# Mutating an antibody Fv against a thioredoxin-like fold protein

The target is a thioredoxin-like fold domain-containing protein from Gammaproteobacteria: MRITLVKKVLADGQDCRKCRDVMERLERGDHLGRIDRILVADERNPGSAGWMVAQHYGVESAPFFVVHHDDGSEQVYTVFLAFVRDVLEPLGRPSP

The starting binder is an antibody Fv: VH: QVQLVQSGAEVKKPGSSVKVSCKASGYTFTDYYMEWVRQAPGQGLEWMGIIIPRTGRTDYNQRFKGRVTITADESTSTAYMELSSLRSEDTAVYYCARVLSPFNPGLGLWGQGTLVTVSS VL: DIVMTQTPLSLSVTPGQPASISCRSSQSLLYGGINLYLHWYLQKPGQSPQLLIYEVSNRYSGVPDRFSGSGSGTDFTLKISRVEAEDVGVYYCMQTLQTPRTFGQGTKLEIK

The two are predicted to dock like this:
Amino acid sequence: MRITLVKKVLADGQDCRKCRDVMERLERGDHLGRIDRILVADERNPGSAGWMVAQHYGVESAPFFVVHHDDGSEQVYTVFLAFVRDVLEPLGRPSP
Amino acid sequence: QVQLVQSGAEVKKPGSSVKVSCKASGYTFTDYYMEWVRQAPGQGLEWMGIIIPRTGRTDYNQRFKGRVTITADESTSTAYMELSSLRSEDTAVYYCARVLSPFNPGLGLWGQGTLVTVSS
Amino acid sequence: DIVMTQTPLSLSVTPGQPASISCRSSQSLLYGGINLYLHWYLQKPGQSPQLLIYEVSNRYSGVPDRFSGSGSGTDFTLKISRVEAEDVGVYYCMQTLQTPRTFGQGTKLEIK
């Protein structure tokens, strides 16, 4: 399983507020190491990879997560709480 | 088969324009950035610009001062690069190139190149 | 613009010997602690550029394992553990952190 985070950088060079909040919560929860790739949709840089990924999934908000499974399936999370519940929390659950 | 096929070589006079085509096949054209790179004889690679084919959104190297226009036609899976007000310094091989994936901005697929010669 | 500086600009190598090419960026290519925005290309004589290494250290499909990439921040290296005759050409690094994309000047590799 691989996790991509896409975040937005504003015209003044700062991360969007929601992006900063999510990064801080990931850091506090010691989950940053679970993120395999961070891509940026930079308002100053139309060629930044985050724009292409956002377009590919039809996502208009940031931040968002793409979870890539070993079988090639993918899941997109635009709500951080849903990502925590569906992806981060199950990593501590017992195997069946 | 995934490939980019470019239009043929052109000979142009100074002050004219050239429009190079890049036909994509074997993949979903609108899912990948398309970029243009040129190489003057005996010189290195110079990035010209980028397009998001689905939206038509572009960004250009300021070095060309508005002389470059990149477009895409989804219905024919073809990208175009037009360079106007040609100068002898614009003599080069022009390449289209596609990013590896939406997640990987490296240029993984390259066209064969189009020689544009600008001479009087 | 991010300036990419390659050294050396030319290499002459005996077959079977190693080669190393350095690429230095005018500003850090780290973003969010992520080190993915540097790629390496080979242009063989008379051909289009071809991708060798993407995202610093990943070999592209079909690239021999004698090629490796490393580095972080501003300093990146392409290594060829044993140079072969087919490795002749010009090597370029390229950054994709921002537009305009920028390439190093190129390193011409020749066989002695």

Binder residues carry H: for the heavy chain or L: for the light, and target residues have no prefix. Numbering runs sequentially along each chain, with no antibody scheme.

At the start, the heavy chain meets a target helix bearing M52, V53, Q55, H56 and Y57, and reaches the strand residues T4 and H68. The light chain covers the strand from R37 to V40 and the loop around N45. All structures and binding changes here are computed predictions, and none is measured. Each variant is compared with its parent, the best design so far.

## Y to F at position H:33

What is the likely effect of Y to F at position H:33, in CDR-H1? A large predicted gain in binding.

The tyrosine hydrogen-bonds to the backbone of P46, S48 and M52 and rests against G47 and M52. Phenylalanine lacks the hydroxyl and lies against M52 and H56 in a shifted pose. H:I50 now meets M52, and H:I52 meets M52 and Q55, while H:T30 and H:R54 leave Q55 and H:D59 leaves P46. Nonpolar packing around the methionine seems to outweigh the lost bonds. This variant becomes the parent.

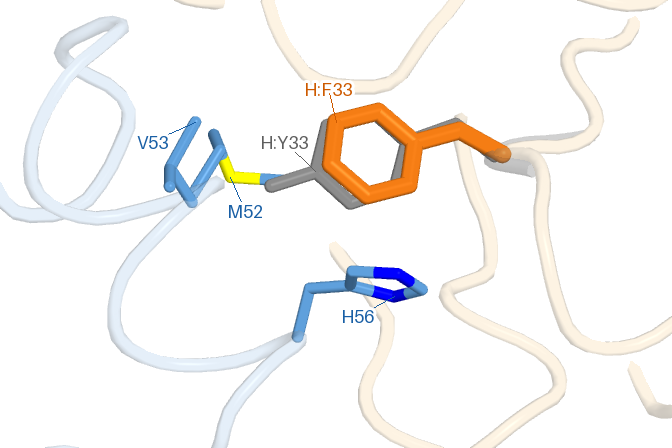
Y to F at H:33, with the old binder laid onto the new pose, the old side chain gray, the new one orange, and target M52, V53 and H56 blue. Only one of the repeated predictions is pictured each time, with dashes for its possible hydrogen bonds; the description keeps to bonds found in a majority of the models.

## R to H at position H:54

Would the Fv bind better or worse after R to H at position H:54, in CDR-H2? Far worse, by prediction.

The parent's arginine lies against H56, whereas the variant has no reliable placement. Length or positive charge may matter at this position.

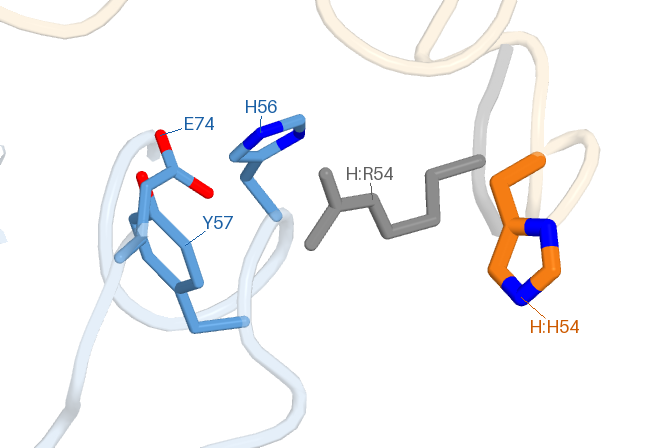
R to H at H:54, laid onto the parent's pose, with target H56, Y57 and E74.

## F to Y at position H:103

What verdict would you give F to Y at position H:103, in CDR-H3? Unfavourable: predicted binding goes down.

Phenylalanine nestles among T4, V53, Y57 and V66, with its backbone bonded to R37. Tyrosine keeps that bond and adds one to Y57, but trades T4 and V66 for L39 and H68, while L:Y37 loses L39. This largely nonpolar pocket appears to accommodate a hydroxyl poorly.

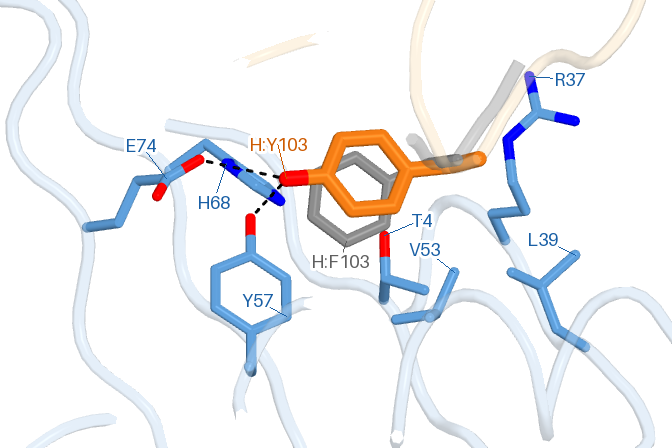
F to Y at H:103, with target T4, R37, L39, V53, Y57, H68 and E74.

## D to S at position H:31

Does D to S at position H:31, in CDR-H1, improve on the parent? No, predicted binding is on a par.

Both side chains only graze H56, so the charge probably contributes little. L:Y37 gains a contact with A49 to no evident benefit, and the parent stays.

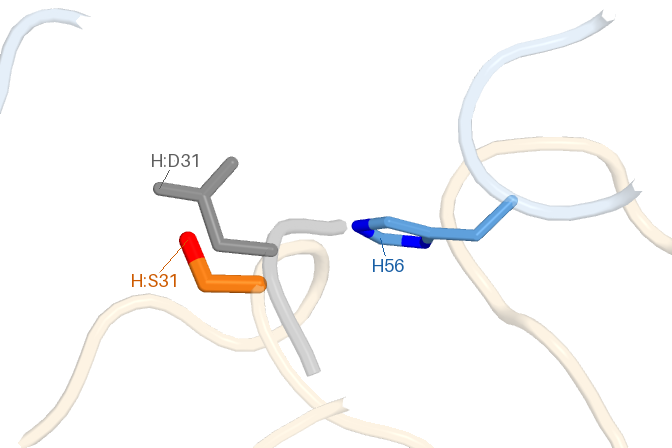
D to S at H:31, with target H56.

## F to H at position H:103

Suppose a colleague expects weaker binding from F to H at position H:103. Do you agree? The prediction does, by a wide margin.

The parent's ring sits against V53, Y57 and V66, but the variant finds no convincing pose. Histidine is smaller and more polar, which suggests that aromatic character alone is insufficient.

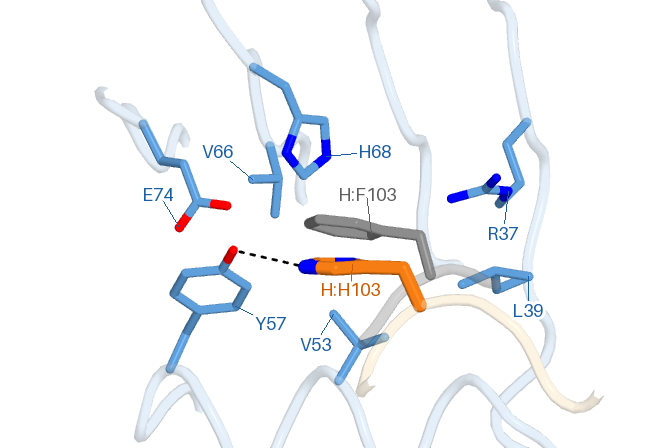
F to H at H:103, with target R37, L39, V53, Y57, V66, H68 and E74.

## F to K at position H:103

Does F to K at position H:103 disrupt or promote association? It is predicted to disrupt it severely.

Again there is no trustworthy complex to inspect. Lysine would bring a charge into the nonpolar surroundings of the ring, where shedding water is probably costly.

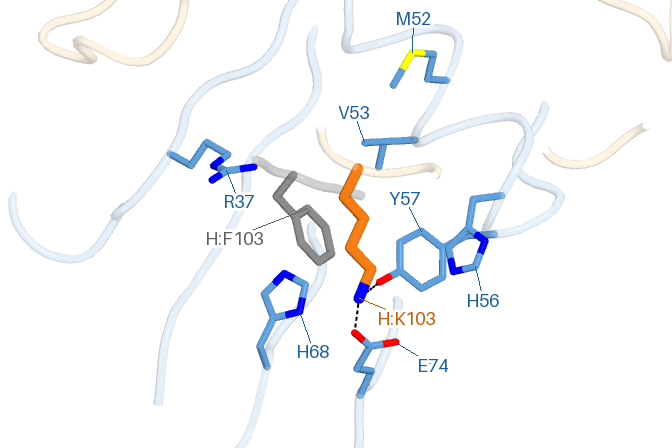
F to K at H:103, with target R37, M52, V53, H56, Y57, H68 and E74.

## I to S at position H:52

What is the likely effect of I to S at position H:52, in CDR-H2? A large loss in predicted binding.

Isoleucine covers M52, Q55 and H56 on the helix. With small, polar serine the pose becomes uncertain, plausibly because that hydrocarbon cover is gone.

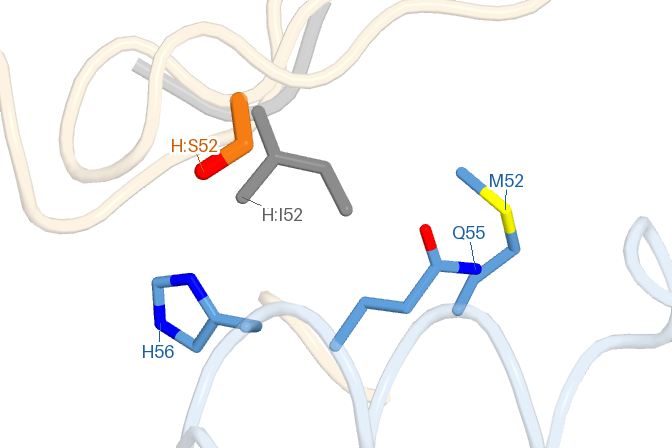
I to S at H:52, laid onto the parent's pose, with target M52, Q55 and H56.

## Q to H at position L:98

Would binding be better or worse after Q to H at position L:98, in CDR-L3? Neither: it is expected to be similar.

Glutamine hydrogen-bonds to N45 and touches N45 and S48, while histidine only leans on N45. The backbone bonds from L:L97 to A49 and L:T99 to G47 also go, as does the contact of L:Y37 with L39. This edge seems tolerant, and the parent stays.

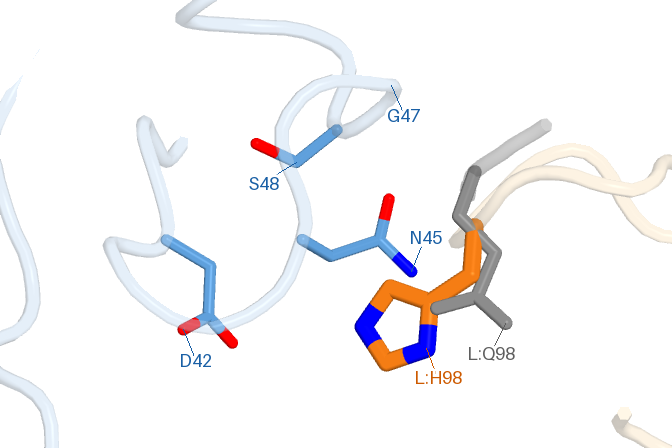
Q to H at L:98, with target D42, N45, G47 and S48.

## E to D at position L:55

What is your verdict on E to D at position L:55, in CDR-L2? Strongly unfavourable: modelled binding falls sharply.

Both acids form a salt bridge with R37. Elsewhere, H:I52 loses Q55, and the backbone bonds to A49 and G47 disappear, though the previous variant loses those bonds harmlessly. The shorter acid may pull the partners out of alignment, but the contacts do not explain so large a drop.

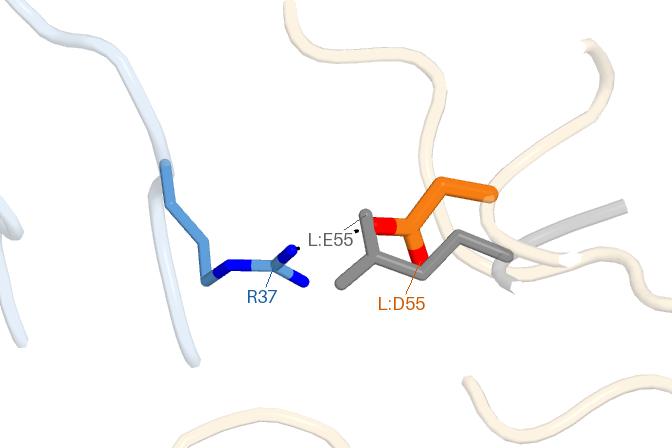
E to D at L:55, with target R37.

## F to R at position H:33

Compared with the parent, does F to R at position H:33 improve binding? No, predicted binding declines steeply.

The ring that meets M52 and H56 is removed, and no dependable pose emerges. With tyrosine also trailing phenylalanine, this spot appears to prefer a wholly nonpolar side chain.

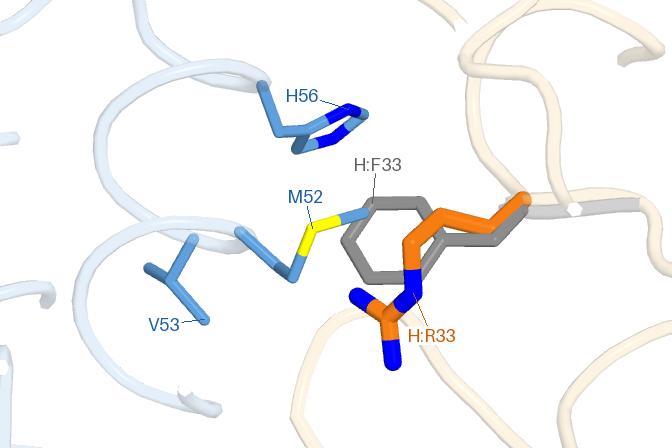
F to R at H:33, laid onto the parent's pose, with target M52, V53 and H56.

## R to Y at position H:57

Suppose a colleague expects weaker binding from R to Y at position H:57, in CDR-H2. Is that so? No, it is predicted to bind more strongly.

Arginine touches only Q55, while tyrosine also reaches M52, plausibly extending the packing around the methionine. H:R54 gains a hydrogen bond to H56, and L:R101 gains one to the G47 backbone. L:I34 replaces L:Y37 against L39, and the backbone bonds of L:L97 to A49 and L:T99 to G47 are lost. This variant, carrying H:F33 and H:Y57, becomes the parent.

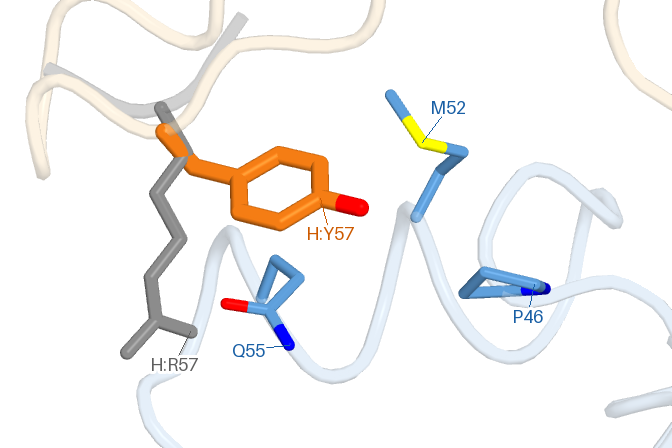
R to Y at H:57, with target P46, M52 and Q55.

## F to N at position H:103

Does F to N at position H:103 disrupt or promote association? The prediction is that it weakens it.

In this parent, phenylalanine contacts T4, L39, V53, Y57 and V66. Asparagine keeps T4 and the backbone bond to R37, and hydrogen-bonds to H68, while light-chain contacts rearrange. The new polar bonds apparently cannot repay the lost hydrophobic packing.

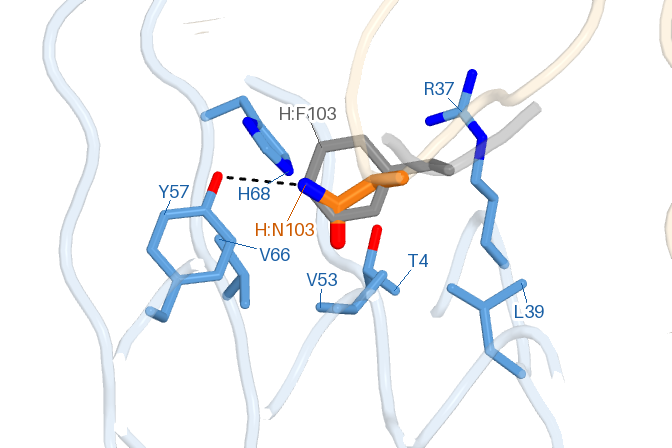
F to N at H:103, with target T4, R37, L39, V53, Y57, V66 and H68.

## F to G at position H:103

What is the likely effect of F to G at position H:103? A predicted loss in binding.

Glycine retains only the backbone bond to R37, and neighbouring H:N104 now leans on that arginine. The vacated pocket is the probable cost.

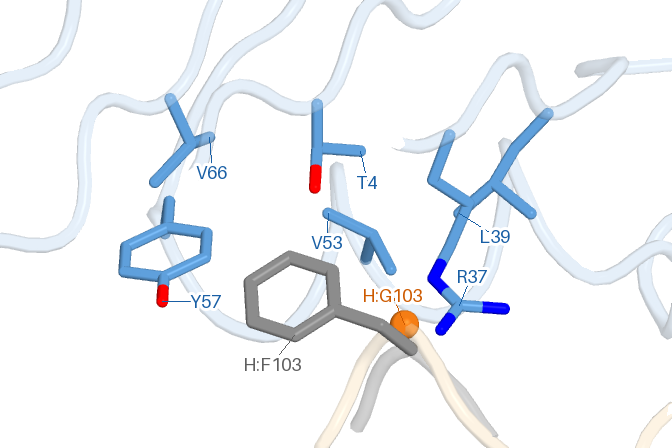
F to G at H:103, with target T4, R37, L39, V53, Y57 and V66.

## D to N at position H:31

Would the Fv bind better or worse after D to N at position H:31? Neither: computed binding is similar.

Asparagine, like aspartate and serine, merely brushes H56, which suggests a peripheral position. L:I34 loses L39 without apparent cost, and the parent stays.

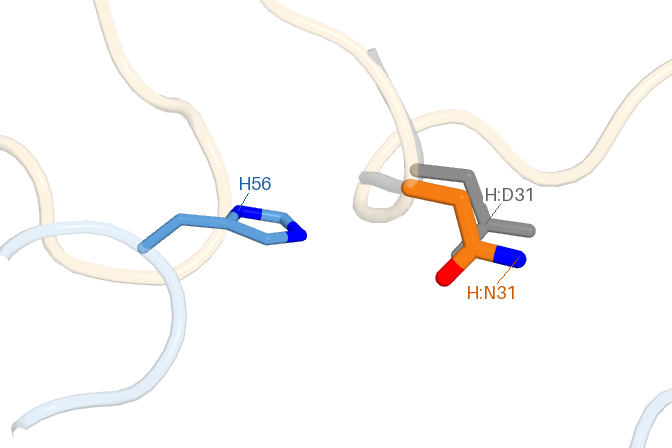
D to N at H:31, with target H56.

## I to V at position H:52

What verdict would you give I to V at position H:52? Neutral: predicted binding is flat.

Valine loses M52 but keeps Q55 and H56, and H:T55 gains a hydrogen bond to the Q55 backbone. Unlike serine, valine is branched and nonpolar, which seems to suffice. The parent keeps isoleucine.

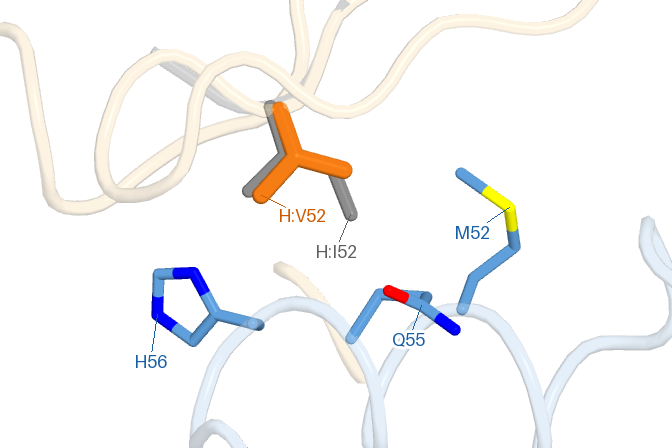
I to V at H:52, with target M52, Q55 and H56.

## Y to D at position L:31

Does Y to D at position L:31, in CDR-L1, improve on the parent? Yes, predicted binding improves.

Tyrosine lies against V9, V40 and D42 and hydrogen-bonds to D42. Aspartate bonds to N45 instead, despite sitting near the like charge of D42. L:I34 loses L39, but L:L97 now meets N45, L:Q98 meets P46, and L:T99 bonds backbone to backbone with P46. A closer fit to this loop may outweigh the repulsion. This variant becomes the parent.

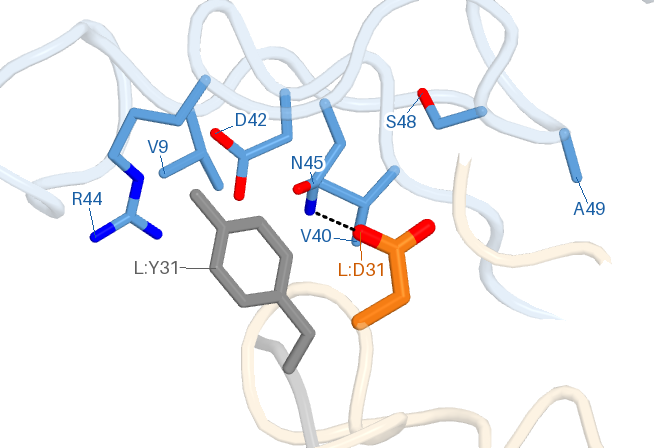
Y to D at L:31, with target V9, V40, D42, R44, N45, S48 and A49.

## L to H at position L:97

Suppose a colleague expects weaker binding from L to H at position L:97, in CDR-L3. Is that borne out? No, predicted binding is comparable.

Both residues rest against N45. Histidine adds a hydrogen bond to it, perhaps merely replacing one with water. The parent stays.

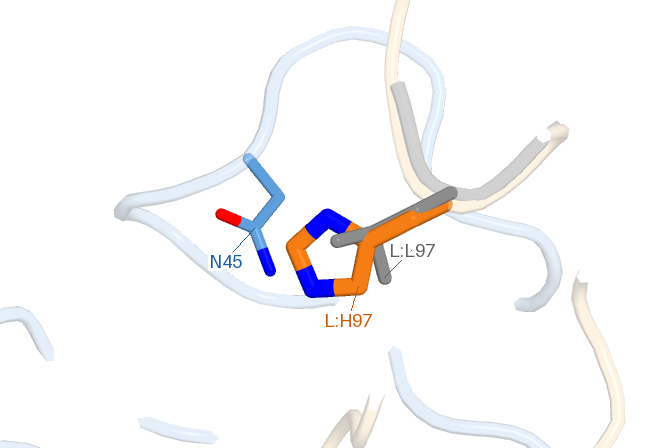
L to H at L:97, with target N45.

## What this target wants from a binder

The best design carries H:F33, H:Y57 and L:D31, and is predicted to bind far better than the start: VH: QVQLVQSGAEVKKPGSSVKVSCKASGYTFTDYFMEWVRQAPGQGLEWMGIIIPRTGYTDYNQRFKGRVTITADESTSTAYMELSSLRSEDTAVYYCARVLSPFNPGLGLWGQGTLVTVSS VL: DIVMTQTPLSLSVTPGQPASISCRSSQSLLDGGINLYLHWYLQKPGQSPQLLIYEVSNRYSGVPDRFSGSGSGTDFTLKISRVEAEDVGVYYCMQTLQTPRTFGQGTKLEIK

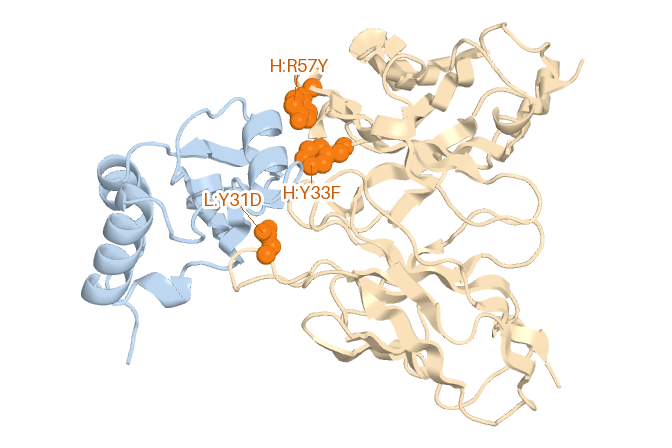
The whole final complex, with the target pale blue, the binder pale orange, and side chains that differ from the start as orange spheres.

The predictions favour hydrophobic cover for the helix around M52, Q55 and H56: phenylalanine at H:33, isoleucine or valine at H:52, and a tyrosine ring at H:57. They also favour phenylalanine at H:103, in the pocket lined by L39, V53, Y57 and V66, where every replacement tried does worse.

Beside this core, they favour long charged side chains: glutamate at L:55 for R37, and arginine at H:54, which forms a salt bridge with E74 in the final design. Near the N45 loop, aspartate is preferred to tyrosine at L:31, while H:31, L:97 and L:98 tolerate the mutations tried.

They argue against polar or charged groups at H:33, H:52 and H:103, against emptying the pocket, and against shortening H:54 or L:55. An added hydrogen bond does not by itself bring better predicted binding.